Single mutations at the interface between a nanobody and an archaeal medium-chain acyl-CoA ligase

The target is a medium-chain acyl-CoA ligase from Archaea, or possibly one domain of it: MPDGRIRILDRVDDTIKSGGEWIPSSILESIIVDTTTVANAAVLGKPDDEWGEGPVAAVTPVDDTFEKESVYDQLTKAVEKGQINDWWIPDEIFTLDELPLTSTSKIQKETLRERLDLKHS
The starting binder is a nanobody, numbered here sequentially along its chain: QVQLVESGGGLVQAGGSLRLSCAASGLTLSDYNLGWFRQAPGKEREFVAAIFRAGYPLYADSVKGRFTISRDNSKNTQYLQMNSLKPEDTAVYYCAAGRRFGYSSEERYSYWGQGTQVTVSS

Predicted starting complex, target first:
């Protein structure tokens, strides 16, 4: 799998630190996008007074059949299979019409954090 | 002093319903991830349900569709509504609260209730 090296490609601002642990946003994004009703996904850090940050997700649905439950089913199955830890699961999922993209179709996470009011220190 | 106190356990016939309550003092439940665990005699304590601080509920596969976790912030109380009960649901049920992320492992929770017995007869 060519993208099995996701953590090497993560930028520092794409990494979430929660309670002294690093959460790889790219792995979570891959699992969320495997949900057939999800078109695109971004996992971001949300400020947390005790733990520094906690993970949240923003998704764009393929169509009106999307339900957040489908994303959590994929994530909890991944926990059960030992693919991710349960503390990596985003505790909020924002449903958006679109994600901000660069000219190379990369998600502009700094813009997305601003739109979702997640940049507070 | 933090306290979590469960109530609502008892004896019920298979197919019946019970509602467990967990009243908190010394902490504000809306600031915590909340959980329910259960332990049958001779078995390890197992995850039943959780509700994230932000409000999304998660369930063990064995109870999904039958149990509903909720909270009432005005009463500083969480609930577990248990429907379509089966003899294998017989256990002591514990409520829990924690600020660590995660939902299914006991170490994610800092505060625990004393437990309430649920017995489901065939």
């Amino acid at each position: 799998m060519p993208d099995g090296r996701i953590r090497i490609l993560d930028r520092v601002d794409d990494t979430i630190k929660s309670g002294g642990e690093w959460i790889p946003s790219s792995i979570l994004e891959s699992i969320i996008v495997d949900t057939t009703t999800v078109a695109n996904a971004a996992v971001l850090g949300k400020p947390d007074d005790e733990w520094g940050e906690g993970p949240v997700a923003a998704v764009t649905p393929v169509d009106d059949t999307f339900e957040k439950e489908s994303v959590y089913d994929q994530l909890t199955k991944a926990v059960e299979k030992g693919q991710i830890n349960d503390w990596w699961i985003p505790d909020e999922i924002f449903t958006l019409d679109e994600l901000p993209l660069t000219s190379t179709s990369k998600i502009q996470k700094e813009t997305l954090r601003e739109r979702l009011d997640l940049k507070h220190s | 002093q933090v306290q979590l106190v469960e109530s609502g356990g008892g004896l019920v016939q298979a197919g019946g319903s019970l509602r467990l309550s967990c009243a908190a003092s010394g902490l504000t439940l809306s600031d915590y991830n909340l959980g329910w665990f259960r332990q049958a005699p001779g078995k390890e304590r197992e995850f039943v349900a959780a509700i994230f601080r932000a409000g999304y509920p998660l369930y063990a596969d064995s109870v999904k569709g039958r149990f509903t976790i909720s909270r009432d912030n005005s009463k500083n109380t969480q609930y577990l509504q248990m429907n379509s009960l089966k003899p294998e649901d017989t256990a002591v049920y514990y409520c829990a609260a924690g600020r660590r992320f995660g939902y299914s492992s006991e170490e994610r929770y800092s505060y625990w209730g004393q437990g309430t017995q649920v017995t489901v007869s065939s």
The structures and the effects on binding described here all come from computer prediction; they are reasonable guesses, and none has been measured.

The first design carries F to K at position 101, in CDR3 of the binder. In the starting model, F101 lies against the target's D48, W51, G54, P55 and W87, a largely apolar and aromatic patch. In the F101K variant, the binder's hold on the target is predicted to be weaker. The model finds no reliable placement for K101. A likely reason is that a charged side chain is a poor substitute for an aromatic one beside two tryptophans and a proline. The starting binder remains the running best.

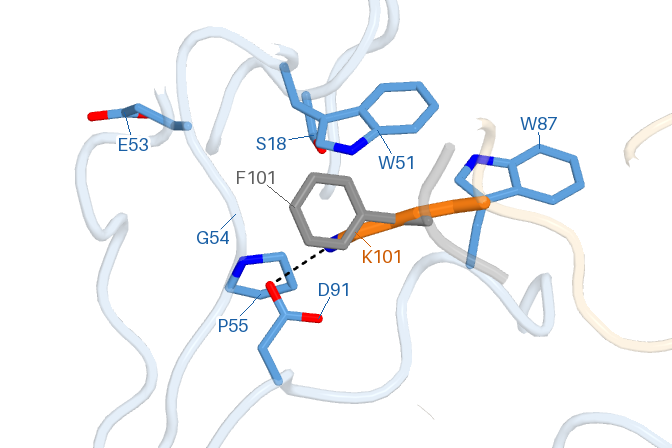
F to K at position 101, near the target's W51, P55 and W87, with the old side chain in gray, the new one in orange and the target's residues in blue. Here and below, any dashes link polar atoms that lie close in one sampled model; the discussion ignores those that don't recur across predictions.

The next design has L to I at position 58, in CDR2. L58 touches the target's Y72 and T76. After L58I, the binder is predicted to bind tighter. I58 itself keeps only T76, so its own contacts do not explain the gain. Changes nearby may: the binder's R53 forms a salt bridge with the target's D91, R100 forms one with D48, and A54 reaches Y72, while F52 loses its contact with D91. L58I becomes the running best and is carried forward.

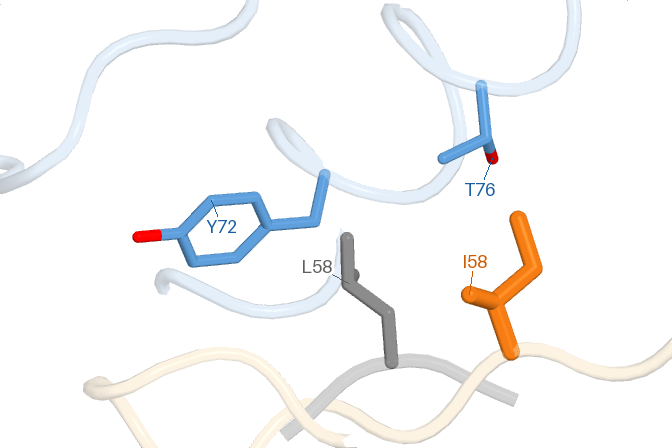
L to I at position 58, with the target's Y72 and T76.

The third design puts K in place of Y at position 103, in CDR3. Y103 touches the target's D86, and its backbone hydrogen-bonds to the same residue. Set against the running best, Y103K is predicted to underperform by a wide margin. No trustworthy position emerges for K103. Losing the aromatic ring is the probable cause, and a positive charge near the acidic D86 does not appear to make up for it. The running best is unchanged.

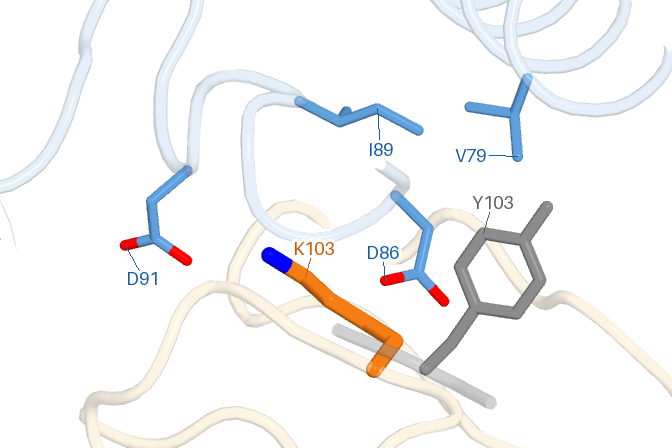
Y to K at position 103, with the target's V79, D86 and I89.

At the same position, another design has Y to F, a mutation that removes only the hydroxyl group. In the Y103F variant, the binder's hold on the target is predicted to be weaker, though not drastically so. F103 touches the target's T76, V79, D86 and I89, and the backbone bond to D86 survives. The binder shifts, however: its Y56 trades a hydrogen bond with D73 for one with K68 and leaves E69, and A54 leaves Y72, while F52 touches D91. The contacts at position 103 do not explain the loss; the shift around it might. The mutation is not kept.

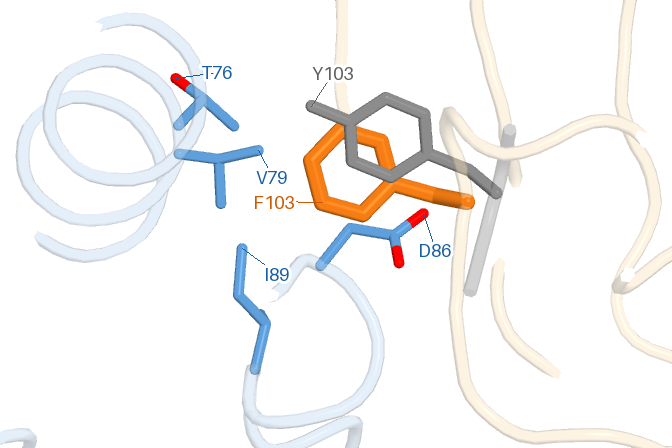
Y to F at position 103, with the target's T76, V79, D86 and I89.

The next mutation is R to K at position 99, in CDR3, which preserves the positive charge. In the running best, R99 makes only slight contact with the target's D48 and D91. After R99K, the binder is predicted to bind more loosely. K99 touches E50, and its backbone hydrogen-bonds to W51, but the binder shifts. A54 leaves the target's Y72, Y56 leaves E69, and R100 loses its salt bridge with D48. These losses may outweigh what K99 gains. The running best stands.

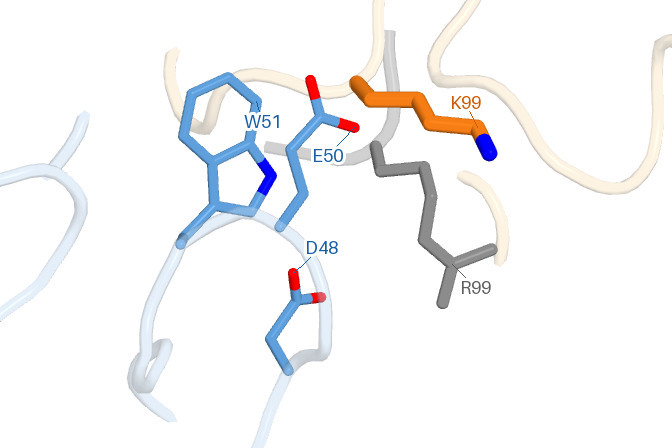
R to K at position 99, with the target's D48, E50 and W51.

Position 105, also in CDR3, goes from S to I in the next design. S105 is small and polar, and it only grazes the target's D86. Against the running best, S105I is expected to perform far worse. The model cannot place I105 with confidence. A bulkier, apolar side chain is probably unwelcome next to a charged aspartate. S105 is retained.

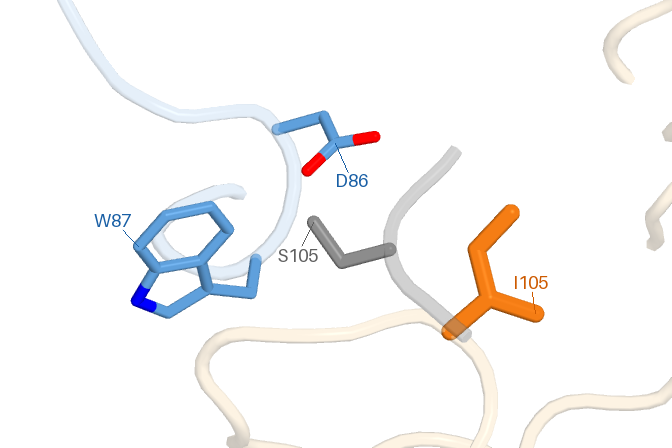
S to I at position 105, with the target's D86 and W87.

A further design has Y to R at position 103, where the tyrosine touches the target's D86 and its backbone hydrogen-bonds there. In the Y103R variant, the binder's hold on the target is predicted to be much weaker. As with lysine, no dependable placement results. The likely reason is also the same: a long, charged side chain does not replace the aromatic ring, even beside an acidic residue. Y103 stays.

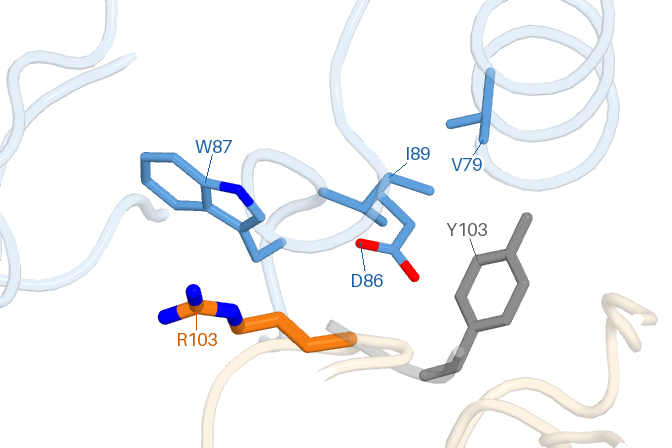
Y to R at position 103, with the target's V79, D86, W87 and I89.

In CDR2, the next design changes F to Y at position 52. F52 lies against the target's Y72, T76 and I89. After F52Y, the binder is predicted to bind much more loosely. Y52 has no well-defined position in the model. The mutation keeps the ring and adds a hydroxyl, so a polar group in a mostly apolar contact may be the problem, although the model offers no contacts to confirm it. F52 is kept.

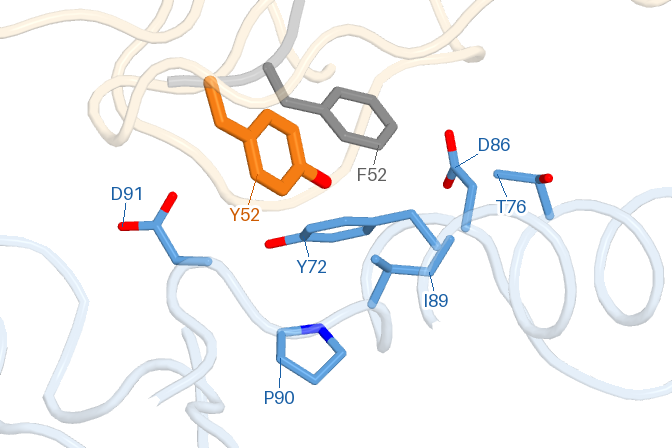
F to Y at position 52, with the target's Y72, T76 and I89.

The following design replaces R with I at position 100, in CDR3. R100 forms salt bridges with the target's D48 and D91. Measured against the running best, R100I is predicted to come out ahead. I100 touches D48 and W51. Elsewhere, the binder's R53 touches E92, and S105 hydrogen-bonds to D86 through both its side chain and its backbone. A smaller, uncharged side chain probably suits the face of W51, and the two salt bridges seem to be expendable. R100I joins L58I in the running best.

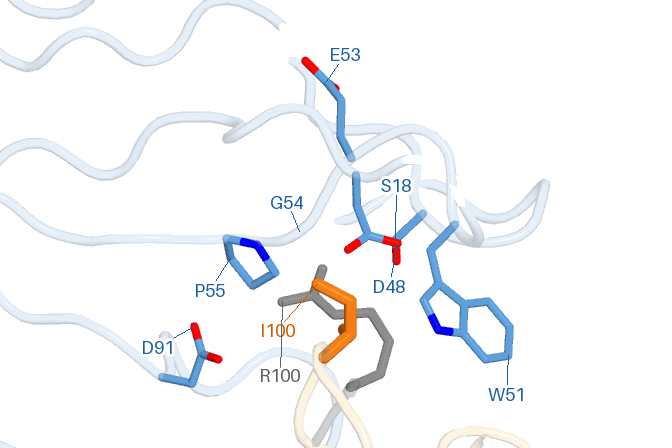
R to I at position 100, with the target's D48, W51 and D91.

Next comes F to W at position 101. In the current running best, F101 has only light contact with the target's D86, W87, I89 and D91. In the F101W variant, the binder's hold on the target is predicted to be weaker. Yet W101 touches D48, G54, P55, W87, P90 and D91, and its side chain hydrogen-bonds to D91 and to the backbone of P55. The contacts do not account for the loss; the cost of fitting in a larger side chain is one possibility. F101 remains.

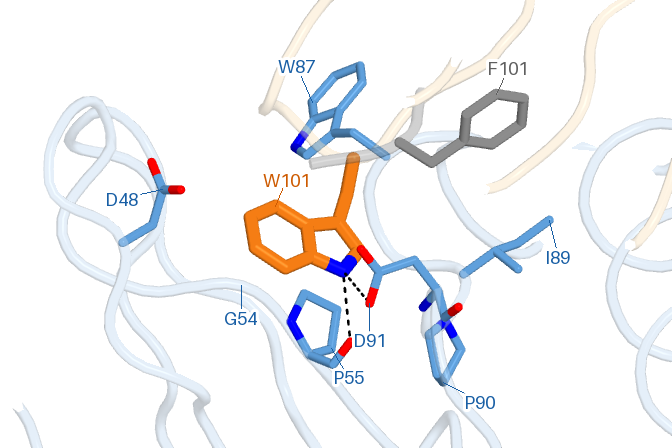
F to W at position 101, with the target's D48, P55, W87 and D91.

Another design at this position has F to I, exchanging the lightly held ring for a smaller apolar side chain. After F101I, the binder is predicted to bind tighter. I101 touches the target's I89 and D91. The binder's Y103 gains contact with V79 but loses its backbone hydrogen bond to D86. The better result may come from a compact, apolar side chain meeting the apolar I89. F101I is carried forward with L58I and R100I.

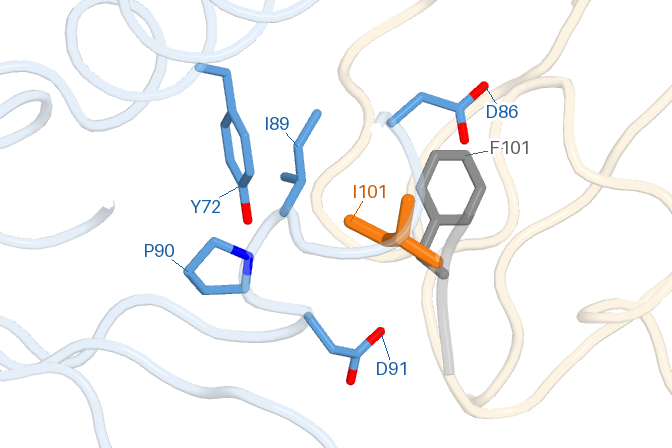
F to I at position 101, with the target's I89, P90 and D91.

The next mutation is I to S at position 100, where the isoleucine touches the target's W51. Compared with the running best, I100S is predicted to perform about equally well. S100 also touches W51. The backbones of I101 and Y103 gain hydrogen bonds to D91 and D86, while N33 loses a hydrogen bond and R53 a salt bridge, both with D91. These gains and losses may roughly cancel. With no clear advantage, I100S is not adopted.

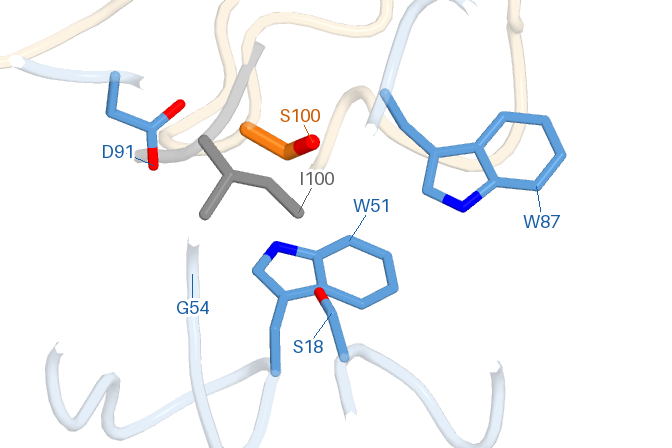
I to S at position 100, with the target's W51 and D91.

One more design has Y to N at position 103. In the running best, Y103 touches the target's V79, D86 and I89. In the Y103N variant, the binder's hold on the target is predicted to be much weaker. The side chain of N103 hydrogen-bonds to the backbone of D86, but contact with V79 and I89 is gone. Y56 also leaves D73, I58 leaves T76, and S105 loses its hydrogen bond to D86. A small polar side chain probably cannot cover the apolar surface that the tyrosine covers.

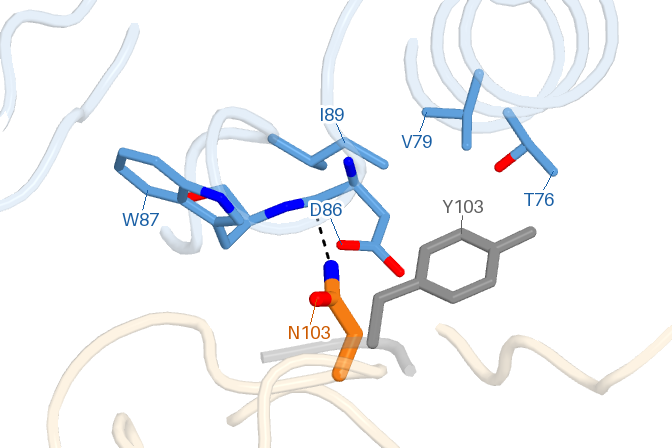
Y to N at position 103, with the target's V79, D86 and I89.

Y to L at position 103 sets an apolar side chain without a ring against the same target residues, V79, D86 and I89. After Y103L, the binder is predicted to bind much more loosely. L103 has only slight contact with D86 and none with V79 or I89. Being apolar is evidently not enough in the model; the size and aromatic character of tyrosine seem to matter. Y103 is kept.

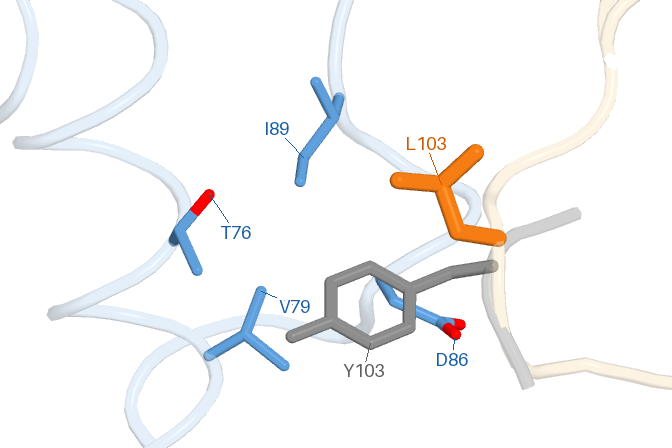
Y to L at position 103, with the target's V79, D86 and I89.

The next design has G to R at position 102, in CDR3. G102, which has no side chain, sits in slight contact with the target's D86 and W87. Relative to the running best, G102R is predicted to fall far short. R102 touches W87, but the neighboring Y103 loses I89. A large, charged side chain may crowd this part of the loop and disturb Y103. The glycine stays.

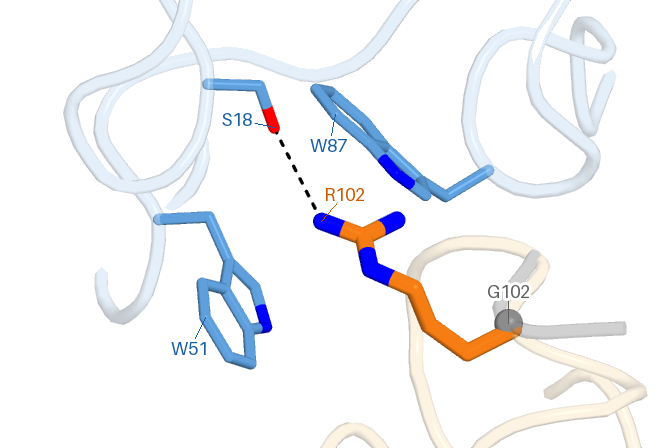
G to R at position 102, with the target's W51 and W87.

At position 108, near the end of CDR3, R becomes A. The side chain of R108 hydrogen-bonds to the target's S18, including its backbone, and touches W51 and W87. In the R108A variant, the binder's hold on the target is predicted to be much weaker. A108 keeps only a slight contact with W51, and Y103 loses V79. The short alanine side chain cannot make the arginine's hydrogen bonds or cover both tryptophans, which probably explains the drop.

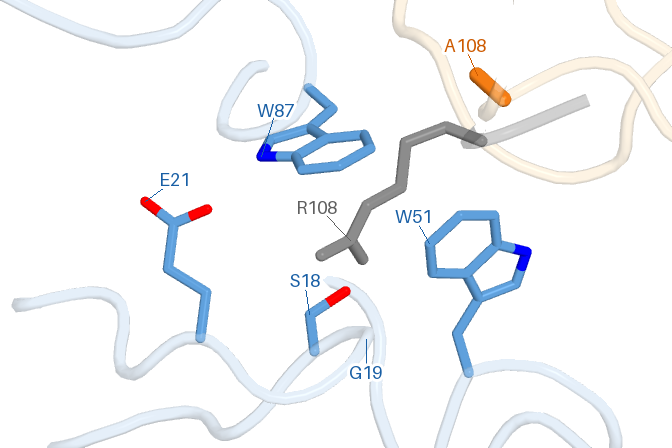
R to A at position 108, with the target's S18, W51 and W87.

The next design has I to Y at position 101, where the isoleucine touches the target's I89 and D91. After I101Y, the binder is predicted to bind much more loosely. Y101 touches I89, P90 and D91, and the backbone of Y103 hydrogen-bonds to D86. On contacts alone, this looks no poorer than before, so they do not explain the result. The tyrosine's greater bulk may carry a cost that they do not show.

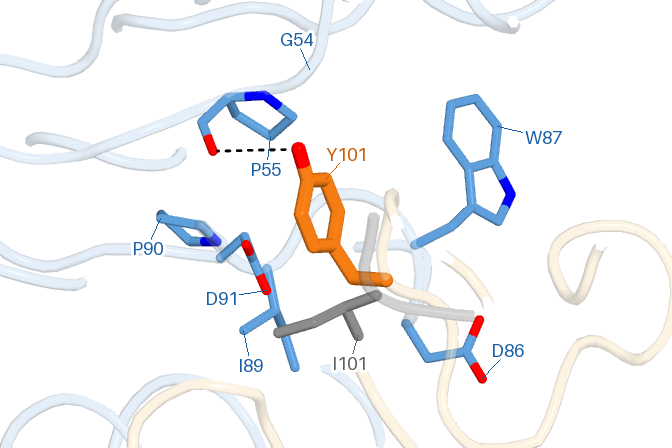
I to Y at position 101, with the target's I89, P90 and D91.

R to L at position 108 removes the charge but keeps a sizeable side chain where the arginine bonds to the target's S18 and touches W51 and W87. Judged against the running best, R108L is predicted to do far worse. L108 touches both tryptophans, and the backbone of Y103 gains a hydrogen bond to D86, but the bonds to S18 disappear and Y103 loses V79. Since the tryptophan contacts remain, the lost hydrogen bonds are a likely part of the cause.

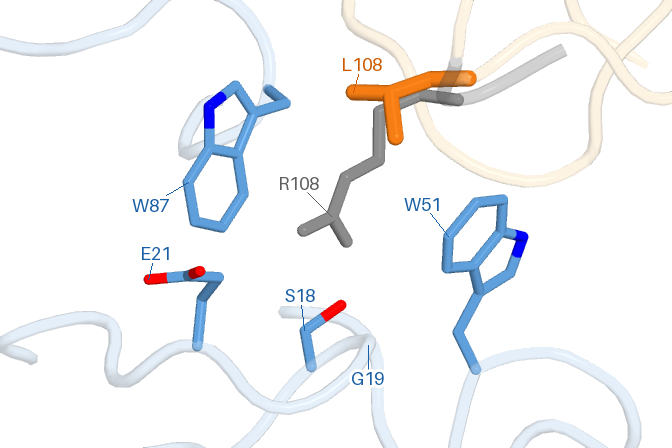
R to L at position 108, with the target's S18, W51 and W87.

The overall best design therefore carries L58I, R100I and F101I, and is predicted to bind far better than the starting binder: QVQLVESGGGLVQAGGSLRLSCAASGLTLSDYNLGWFRQAPGKEREFVAAIFRAGYPIYADSVKGRFTISRDNSKNTQYLQMNSLKPEDTAVYYCAAGRIIGYSSEERYSYWGQGTQVTVSS

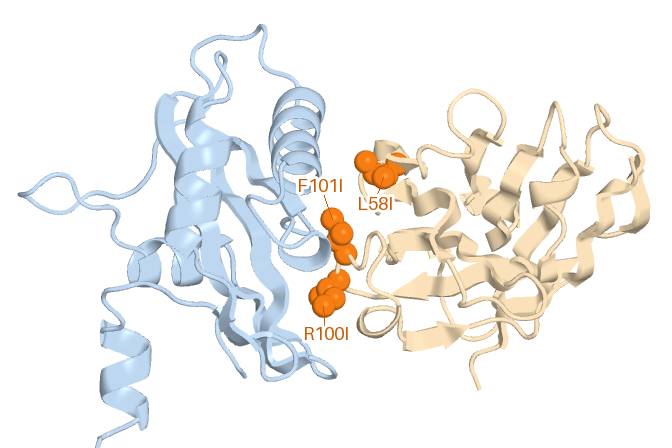
The whole final complex, with the target in pale blue, the binder in pale orange and the side chains that differ from the start as orange spheres.

Taken together, the predictions favor a binder that sets a few well-shaped side chains against this target's apolar and aromatic residues and meets its acidic ones with hydrogen bonds. Position 103 is the most thoroughly tested, and it wants tyrosine, which sits against the target's V79, D86 and I89. Phenylalanine costs something there, while lysine, arginine, asparagine and leucine cost far more. Position 52 favors phenylalanine against Y72 and I89, and even an added hydroxyl is predicted to hurt. Position 108 favors arginine, which can reach S18 as well as W51 and W87; alanine and leucine both fall far short.

Position 101 favors a compact, apolar side chain. Isoleucine is predicted to do better than phenylalanine, and the tryptophan and tyrosine designs show that extra contacts do not guarantee a better predicted result. Position 100, beside W51, accepts isoleucine or serine about equally, and isoleucine is preferred to arginine despite the salt bridges given up. Position 58 favors isoleucine over leucine, for reasons the contacts leave unclear. At position 99, arginine is preferred to lysine, the only alternative tried.

What to avoid follows from the same comparisons: lysine at 101, lysine or arginine at 103, and bulky replacements for G102 and S105. An acidic neighbor on the target is not in itself a reason to add a positive charge. Each mutation was judged in the background of its moment, so these preferences may change in a different binder.